# Mutating a nanobody against a nuclear transport factor 2 family protein

The target, a nuclear transport factor 2 family protein from Miniimonas: MIEPSGTASLHEAESAFQVAFRTGDVVALEEILHPDVRYVGPDGITVDRAADLAARRSGVLVLDEVVELDREVQVFGPVGVSRVLLHLAGSVSGQPIDATLIYTRTWQWVEGRWIVVAAHASLGAVGSQVQAA

The starting nanobody: QVQLVESGGGLVQAGGSLRLSCAASESLSSIYKIGWFRQAPGPEREFVATILLSKGRTYYRNSVKGRFTISRDNAKNTVYLQMNNMKPEDTAVYYCAADTGSDKRTNGGYDYWGQGTQVTVSS

The target site combines a helical face (H11, S15, Q18, V19, R22), an acidic and hydrophobic strand (E65 to E72), neighboring strand residues R83, L85 and H87, and the stretch from A125 to Q131. Initially, the nanobody's F47, T50 and Y59 rest against target L69, while its R45 and R57 pair with target D70 and E65.

All structures and binding changes here are computed predictions, not measurements. Numbering is sequential along each chain rather than by an antibody scheme, and residues below are the nanobody's unless marked as the target's. Each mutant is built on, and compared with, the current lead.

## Y to R at position 32, I to L at position 51

Q: What happens with a positive charge in CDR1 and a reshaped hydrophobic residue in CDR2?

A: The mutant is predicted to bind worse. Y32 only grazes target V67, and I51 makes no lasting contact. The mutant cannot be placed reliably, so neither its contacts nor the responsible mutation can be identified.

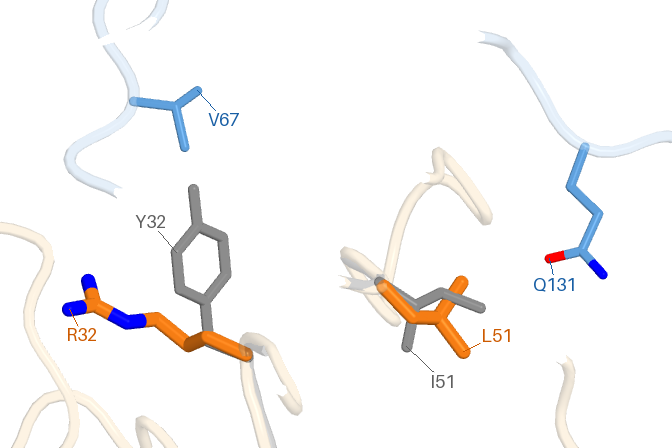
Y to R at position 32 and I to L at position 51, overlaid on the earlier pose near target V67 and Q131, with old side chains gray, new ones orange and target residues blue. Dashes in these pictures mark polar contacts in a single prediction; the text counts only contacts that most of the models share.

## Y to W at position 32, Y to T at position 59, G to T at position 109

Q: How does the design respond to a mutation in each CDR?

A: Together they are expected to reduce affinity sharply, and the pose becomes uncertain. Y32 and G109 only skim the target, whereas Y59 lies against target L69 and H87. Losing that ring is a plausible cause, though this mutant cannot isolate it.

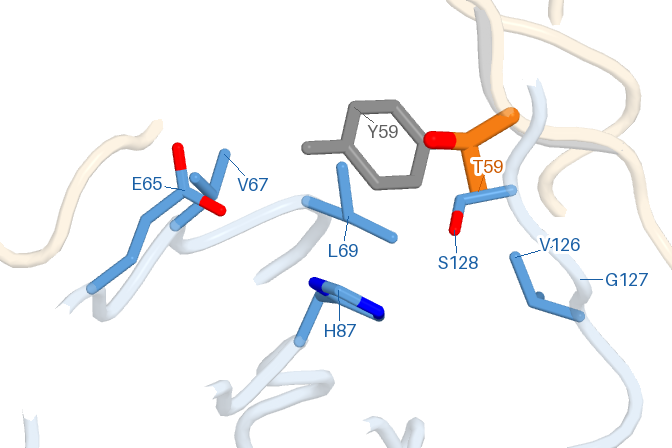
Y to T at position 59, overlaid on the earlier pose near target V67, L69 and H87.

## G to H at position 108, G to P at position 109

Q: What comes of replacing adjacent glycines in CDR3?

A: The mutant is predicted to bind better and becomes the current lead. The glycines merely brush target E68. Now H108 hydrogen-bonds to the backbone of target R71, P109 nestles against target E68, D70 and R71, and Y110 reaches target L69. Added contact and a stiffer loop may both contribute.

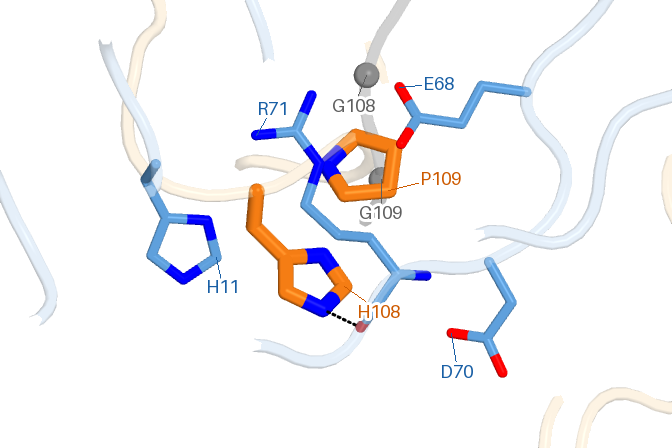
G to H at position 108 and G to P at position 109, with target H11, E68, D70 and R71.

## Y to R at position 32, Y to S at position 59

Q: Can polar side chains replace these CDR1 and CDR2 tyrosines?

A: The pair is computed to be strongly unfavorable, with no dependable pose. Y59 spans target V67, L69, H87 and S128, a surface serine is too small to cover. R32 also appears in an earlier unfavorable mutant, so either mutation could contribute.

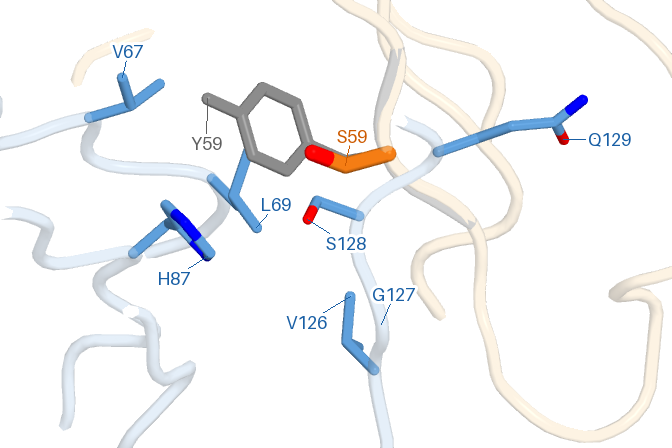
Y to S at position 59, overlaid on the earlier pose near target V67, L69, H87 and S128.

## Y to M at position 110

Q: What does a flexible side chain do in place of this CDR3 ring?

A: It is expected to enhance affinity, and the mutant takes over as the current lead. Y110 touches target L69 and hydrogen-bonds to its backbone, while M110 has no persistent contact. H108 loses its hydrogen bond, and P109 leaves target E68 and D70. However, T106 now meets target V19, and R105 meets target R22 despite their like charges. Methionine may let the loop settle toward the helix.

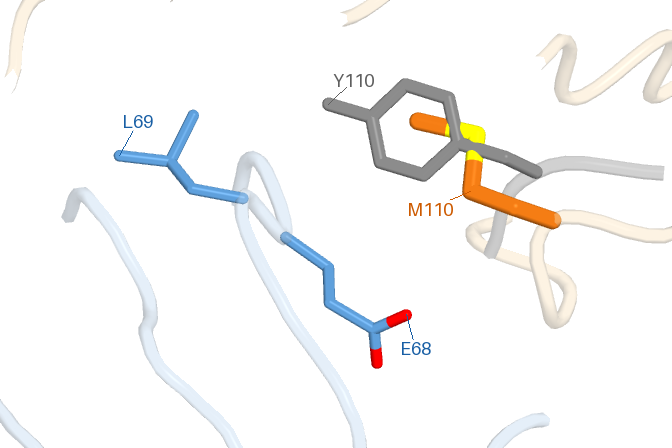
Y to M at position 110, with target E68 and L69.

## N to F at position 107

Q: How does an aromatic ring fare in the middle of CDR3?

A: This mutant is predicted to bind far worse. N107 hydrogen-bonds to target Q18 and the backbone of target V66 and E68, while its own backbone bonds to target S15 and R71. Phenylalanine lacks the amide and moves to target H11 and E12. New contacts from K55 and T58 apparently cannot replace this link between helix and strand.

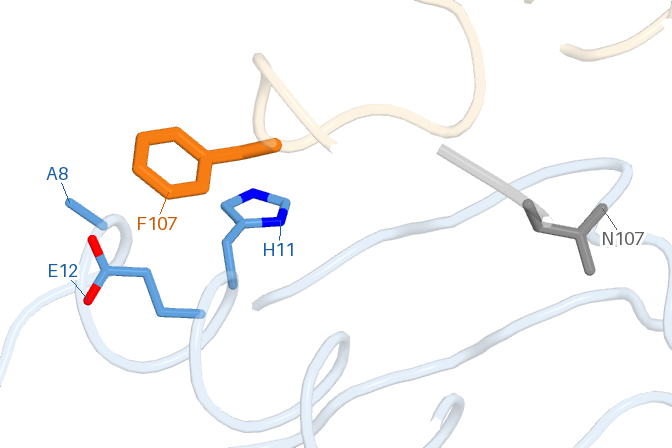
N to F at position 107, with the earlier binder overlaid on the new pose near target A8, H11 and E12.

## R to E at position 105

Q: What does reversing this CDR3 charge do?

A: Predicted affinity is essentially unchanged, so the current lead stays. E105 removes the like-charge pairing with target R22 and bonds to it through its own backbone, but forms no salt bridge. N62 loses a hydrogen bond to target G127, which may offset any gain.

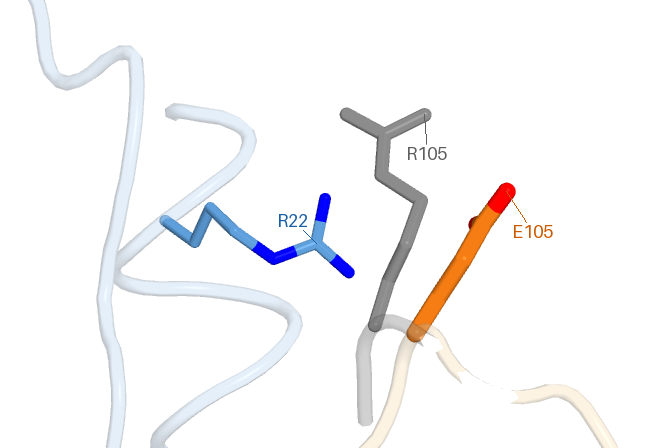
R to E at position 105, with target R22.

## H to G at position 108

Q: What if this CDR3 position returns to glycine?

A: The reversion is computed to be about neutral and is not kept. Either residue only brushes target S15, E68 and R71. With M110 present, the histidine seems dispensable.

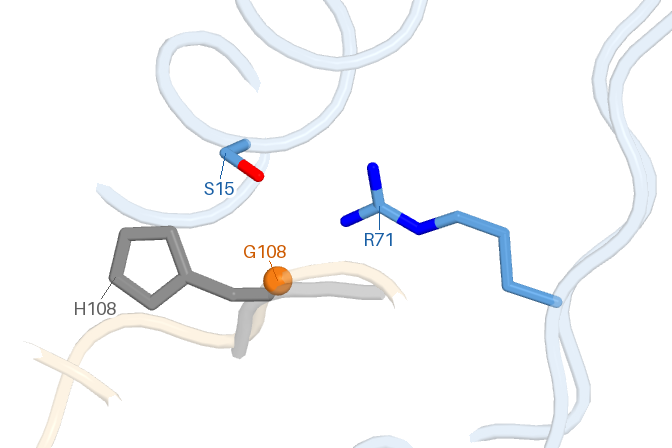
H to G at position 108, with target S15 and R71.

## T to E at position 106, P to D at position 109

Q: What follows from adding acidic side chains to CDR3?

A: A large drop in affinity is expected. E106 keeps the contact with target V19 and gains a salt bridge to target R22, and D109 touches target H11 and R71 as proline does. But the N107 backbone loses its bond to target R71. Losing proline's rigidity or placing an acid near target E68 could be costly, though the mutations are not tested separately.

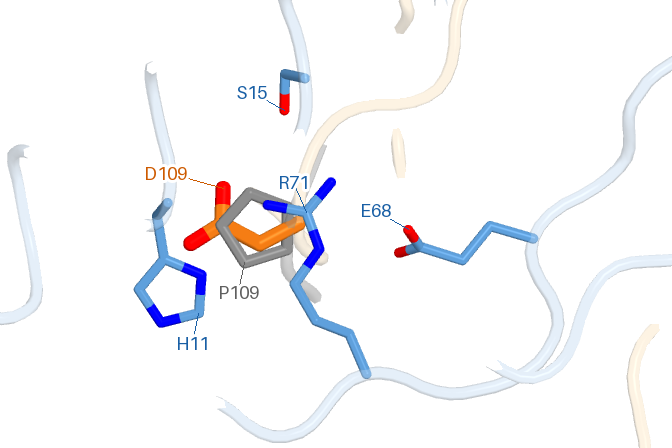
P to D at position 109, with target H11, S15, E68 and R71.

## Y to A at position 59

Q: What happens when this CDR2 side chain is trimmed to a methyl group?

A: Alanine is computed to be highly unfavorable, and no trustworthy pose emerges. This mutation isolates Y59, suggesting that its broad coverage of target V67, L69, H87 and S128 anchors the interface. That also fits the threonine and serine mutants.

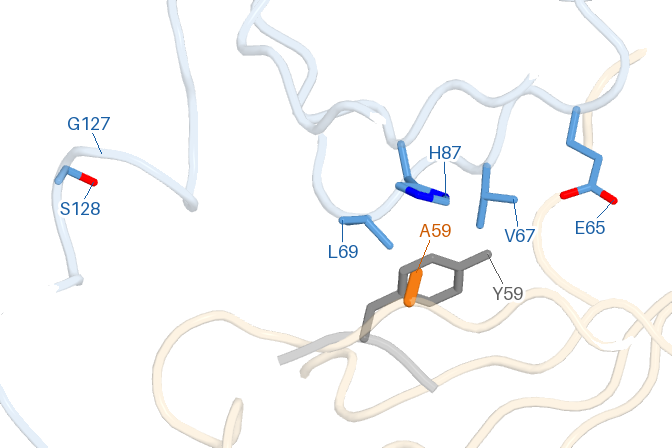
Y to A at position 59, with target V67, L69, H87 and S128.

## N to I at position 107

Q: Does a branched hydrophobic residue suit this CDR3 position?

A: The mutant is predicted to bind much worse. I107 retains the backbone bonds to target S15 and R71 but loses those made by the amide, while R105 and T106 leave the target helix. As with phenylalanine, the missing polar side chain is the likely cause.

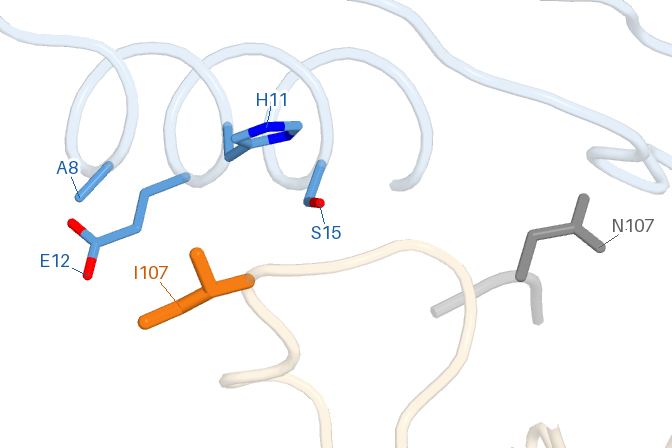
N to I at position 107, with the earlier binder overlaid on the new pose near target H11, E12 and S15.

## R to E at position 105, T to V at position 106

Q: What if the CDR3 charge reversal comes with a more hydrophobic neighbor?

A: Little change in affinity is expected, and the current lead stands. E105 now forms a salt bridge with target R22, and V106 touches target V19 as threonine does. The attractive charge pair brings no clear benefit, perhaps because water competes for it.

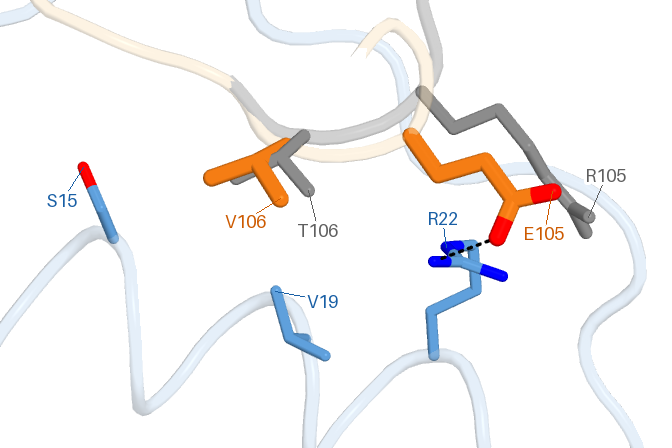
R to E at position 105 and T to V at position 106, with target S15, V19 and R22.

## T to I at position 50

Q: How does a larger, nonpolar side chain perform at the base of CDR2?

A: It is computed to be unfavorable. Both residues contact target L69, but in the mutant R57 loses its salt bridge to target E65 and Y59 leaves target V67. Some new contacts form, yet the extra bulk appears to displace useful neighbors.

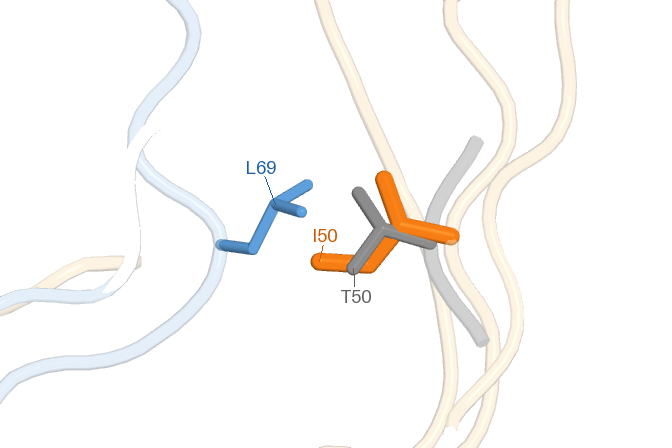
T to I at position 50, with target L69.

## R to E at position 105, T to V at position 106, M to Y at position 110

Q: What happens when that CDR3 pair is combined with the original tyrosine?

A: This combination is predicted to bind worse. E105 and V106 again meet target R22 and V19, while Y110 only skims target E68 and L69. Since the pair is about neutral by itself, the loss points to tyrosine, although the contacts do not show why.

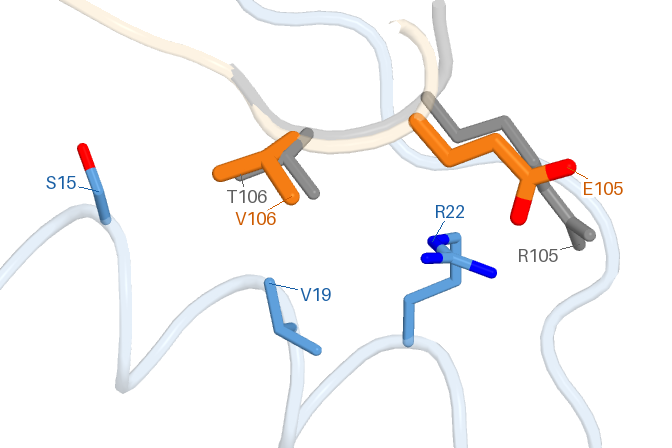
R to E at position 105 and T to V at position 106, with target S15, V19 and R22.

## Y to L at position 32

Q: Can leucine stand in for this CDR1 tyrosine?

A: The mutation is expected to reduce affinity greatly. Y32 only grazes target V66 and V67, yet with L32 that contact disappears and the whole pose shifts. Tyrosine may support the loops or set their approach, which would fit the poor predictions for mutants carrying R32 or W32.

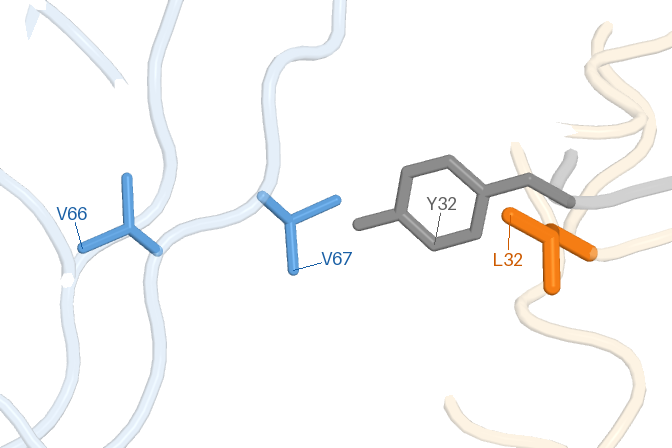
Y to L at position 32, with target V66 and V67.

## R to I at position 57, N to W at position 107

Q: What do hydrophobic replacements in CDR2 and CDR3 do together?

A: They are computed to be very unfavorable, leaving the pose unresolved. Isoleucine cannot make the R57 salt bridge to target E65, and tryptophan is unlikely to reproduce the N107 network. Earlier mutants implicate position 107, but the cost at position 57 remains unknown.

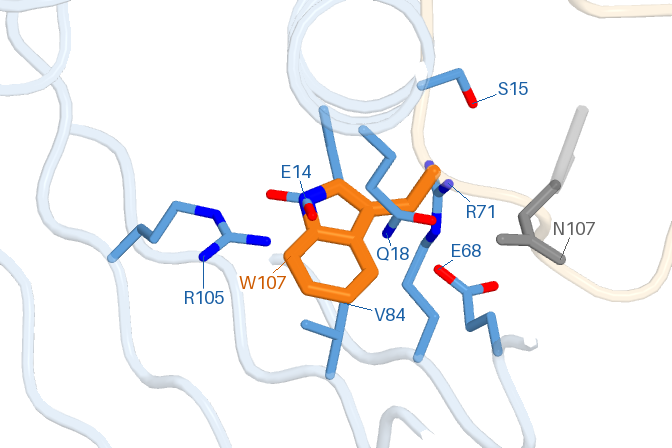
N to W at position 107, overlaid on the earlier pose near target S15, Q18, E68 and R71.

## S to E at position 54, G to R at position 101, R to E at position 105

Q: What results from redistributing charge across CDR2 and CDR3?

A: The mutant is predicted to bind better and becomes the current lead. E105 makes a salt bridge and a backbone hydrogen bond with target R22, while N107 gives up some contact with target V67 and E68. Positions 54 and 101 have no stable target contact before or after. Because E105 alone is about neutral, they may help indirectly through loop shape or electrostatics, but the contacts do not explain the gain.

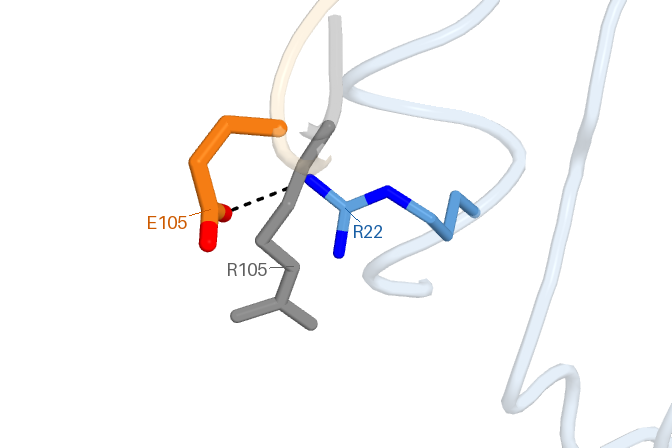
R to E at position 105, with target R22.

## What this target wants from a binder

This last mutant is the best overall and is predicted to bind far better than the start. It carries E54, R101, E105, H108, P109 and M110.

Its sequence: QVQLVESGGGLVQAGGSLRLSCAASESLSSIYKIGWFRQAPGPEREFVATILLEKGRTYYRNSVKGRFTISRDNAKNTVYLQMNNMKPEDTAVYYCAADTRSDKETNHPMDYWGQGTQVTVSS

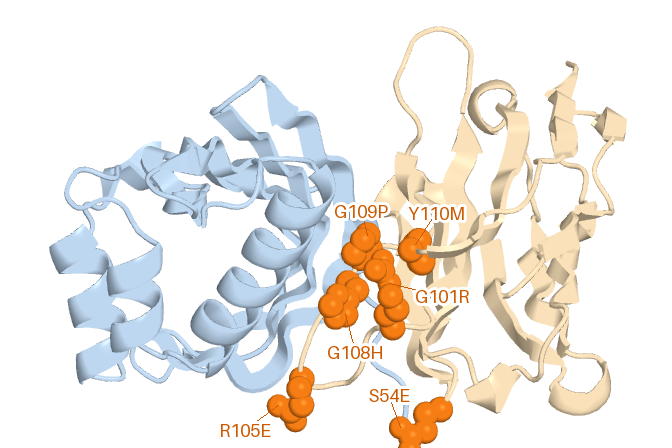
The final complex, with the target pale blue, the binder pale orange and side chains that differ from the start as orange spheres.

The predictions favor a broad aromatic side chain at position 59, covering target V67, L69 and H87, with a compact T50 alongside. They favor a small amide at position 107 to link target Q18 with the strand backbone, and tyrosine at position 32 despite its slight contact. F47 and L52 add hydrophobic coverage, while K33 and R57 engage the backbone of target E68 and the side chain of target E65, though none is tested alone.

In CDR3, the favored design sets P109 against target H11 and R71 and has methionine rather than tyrosine at position 110. Position 108 tolerates glycine, and E105 complements target R22 without being enough by itself.

The predictions argue against shrinking Y59, replacing Y32, making position 107 hydrophobic, enlarging T50 to isoleucine, or putting acids at positions 106 and 109 together. They favor preserving the central packing and hydrogen bonds over simply adding a salt bridge.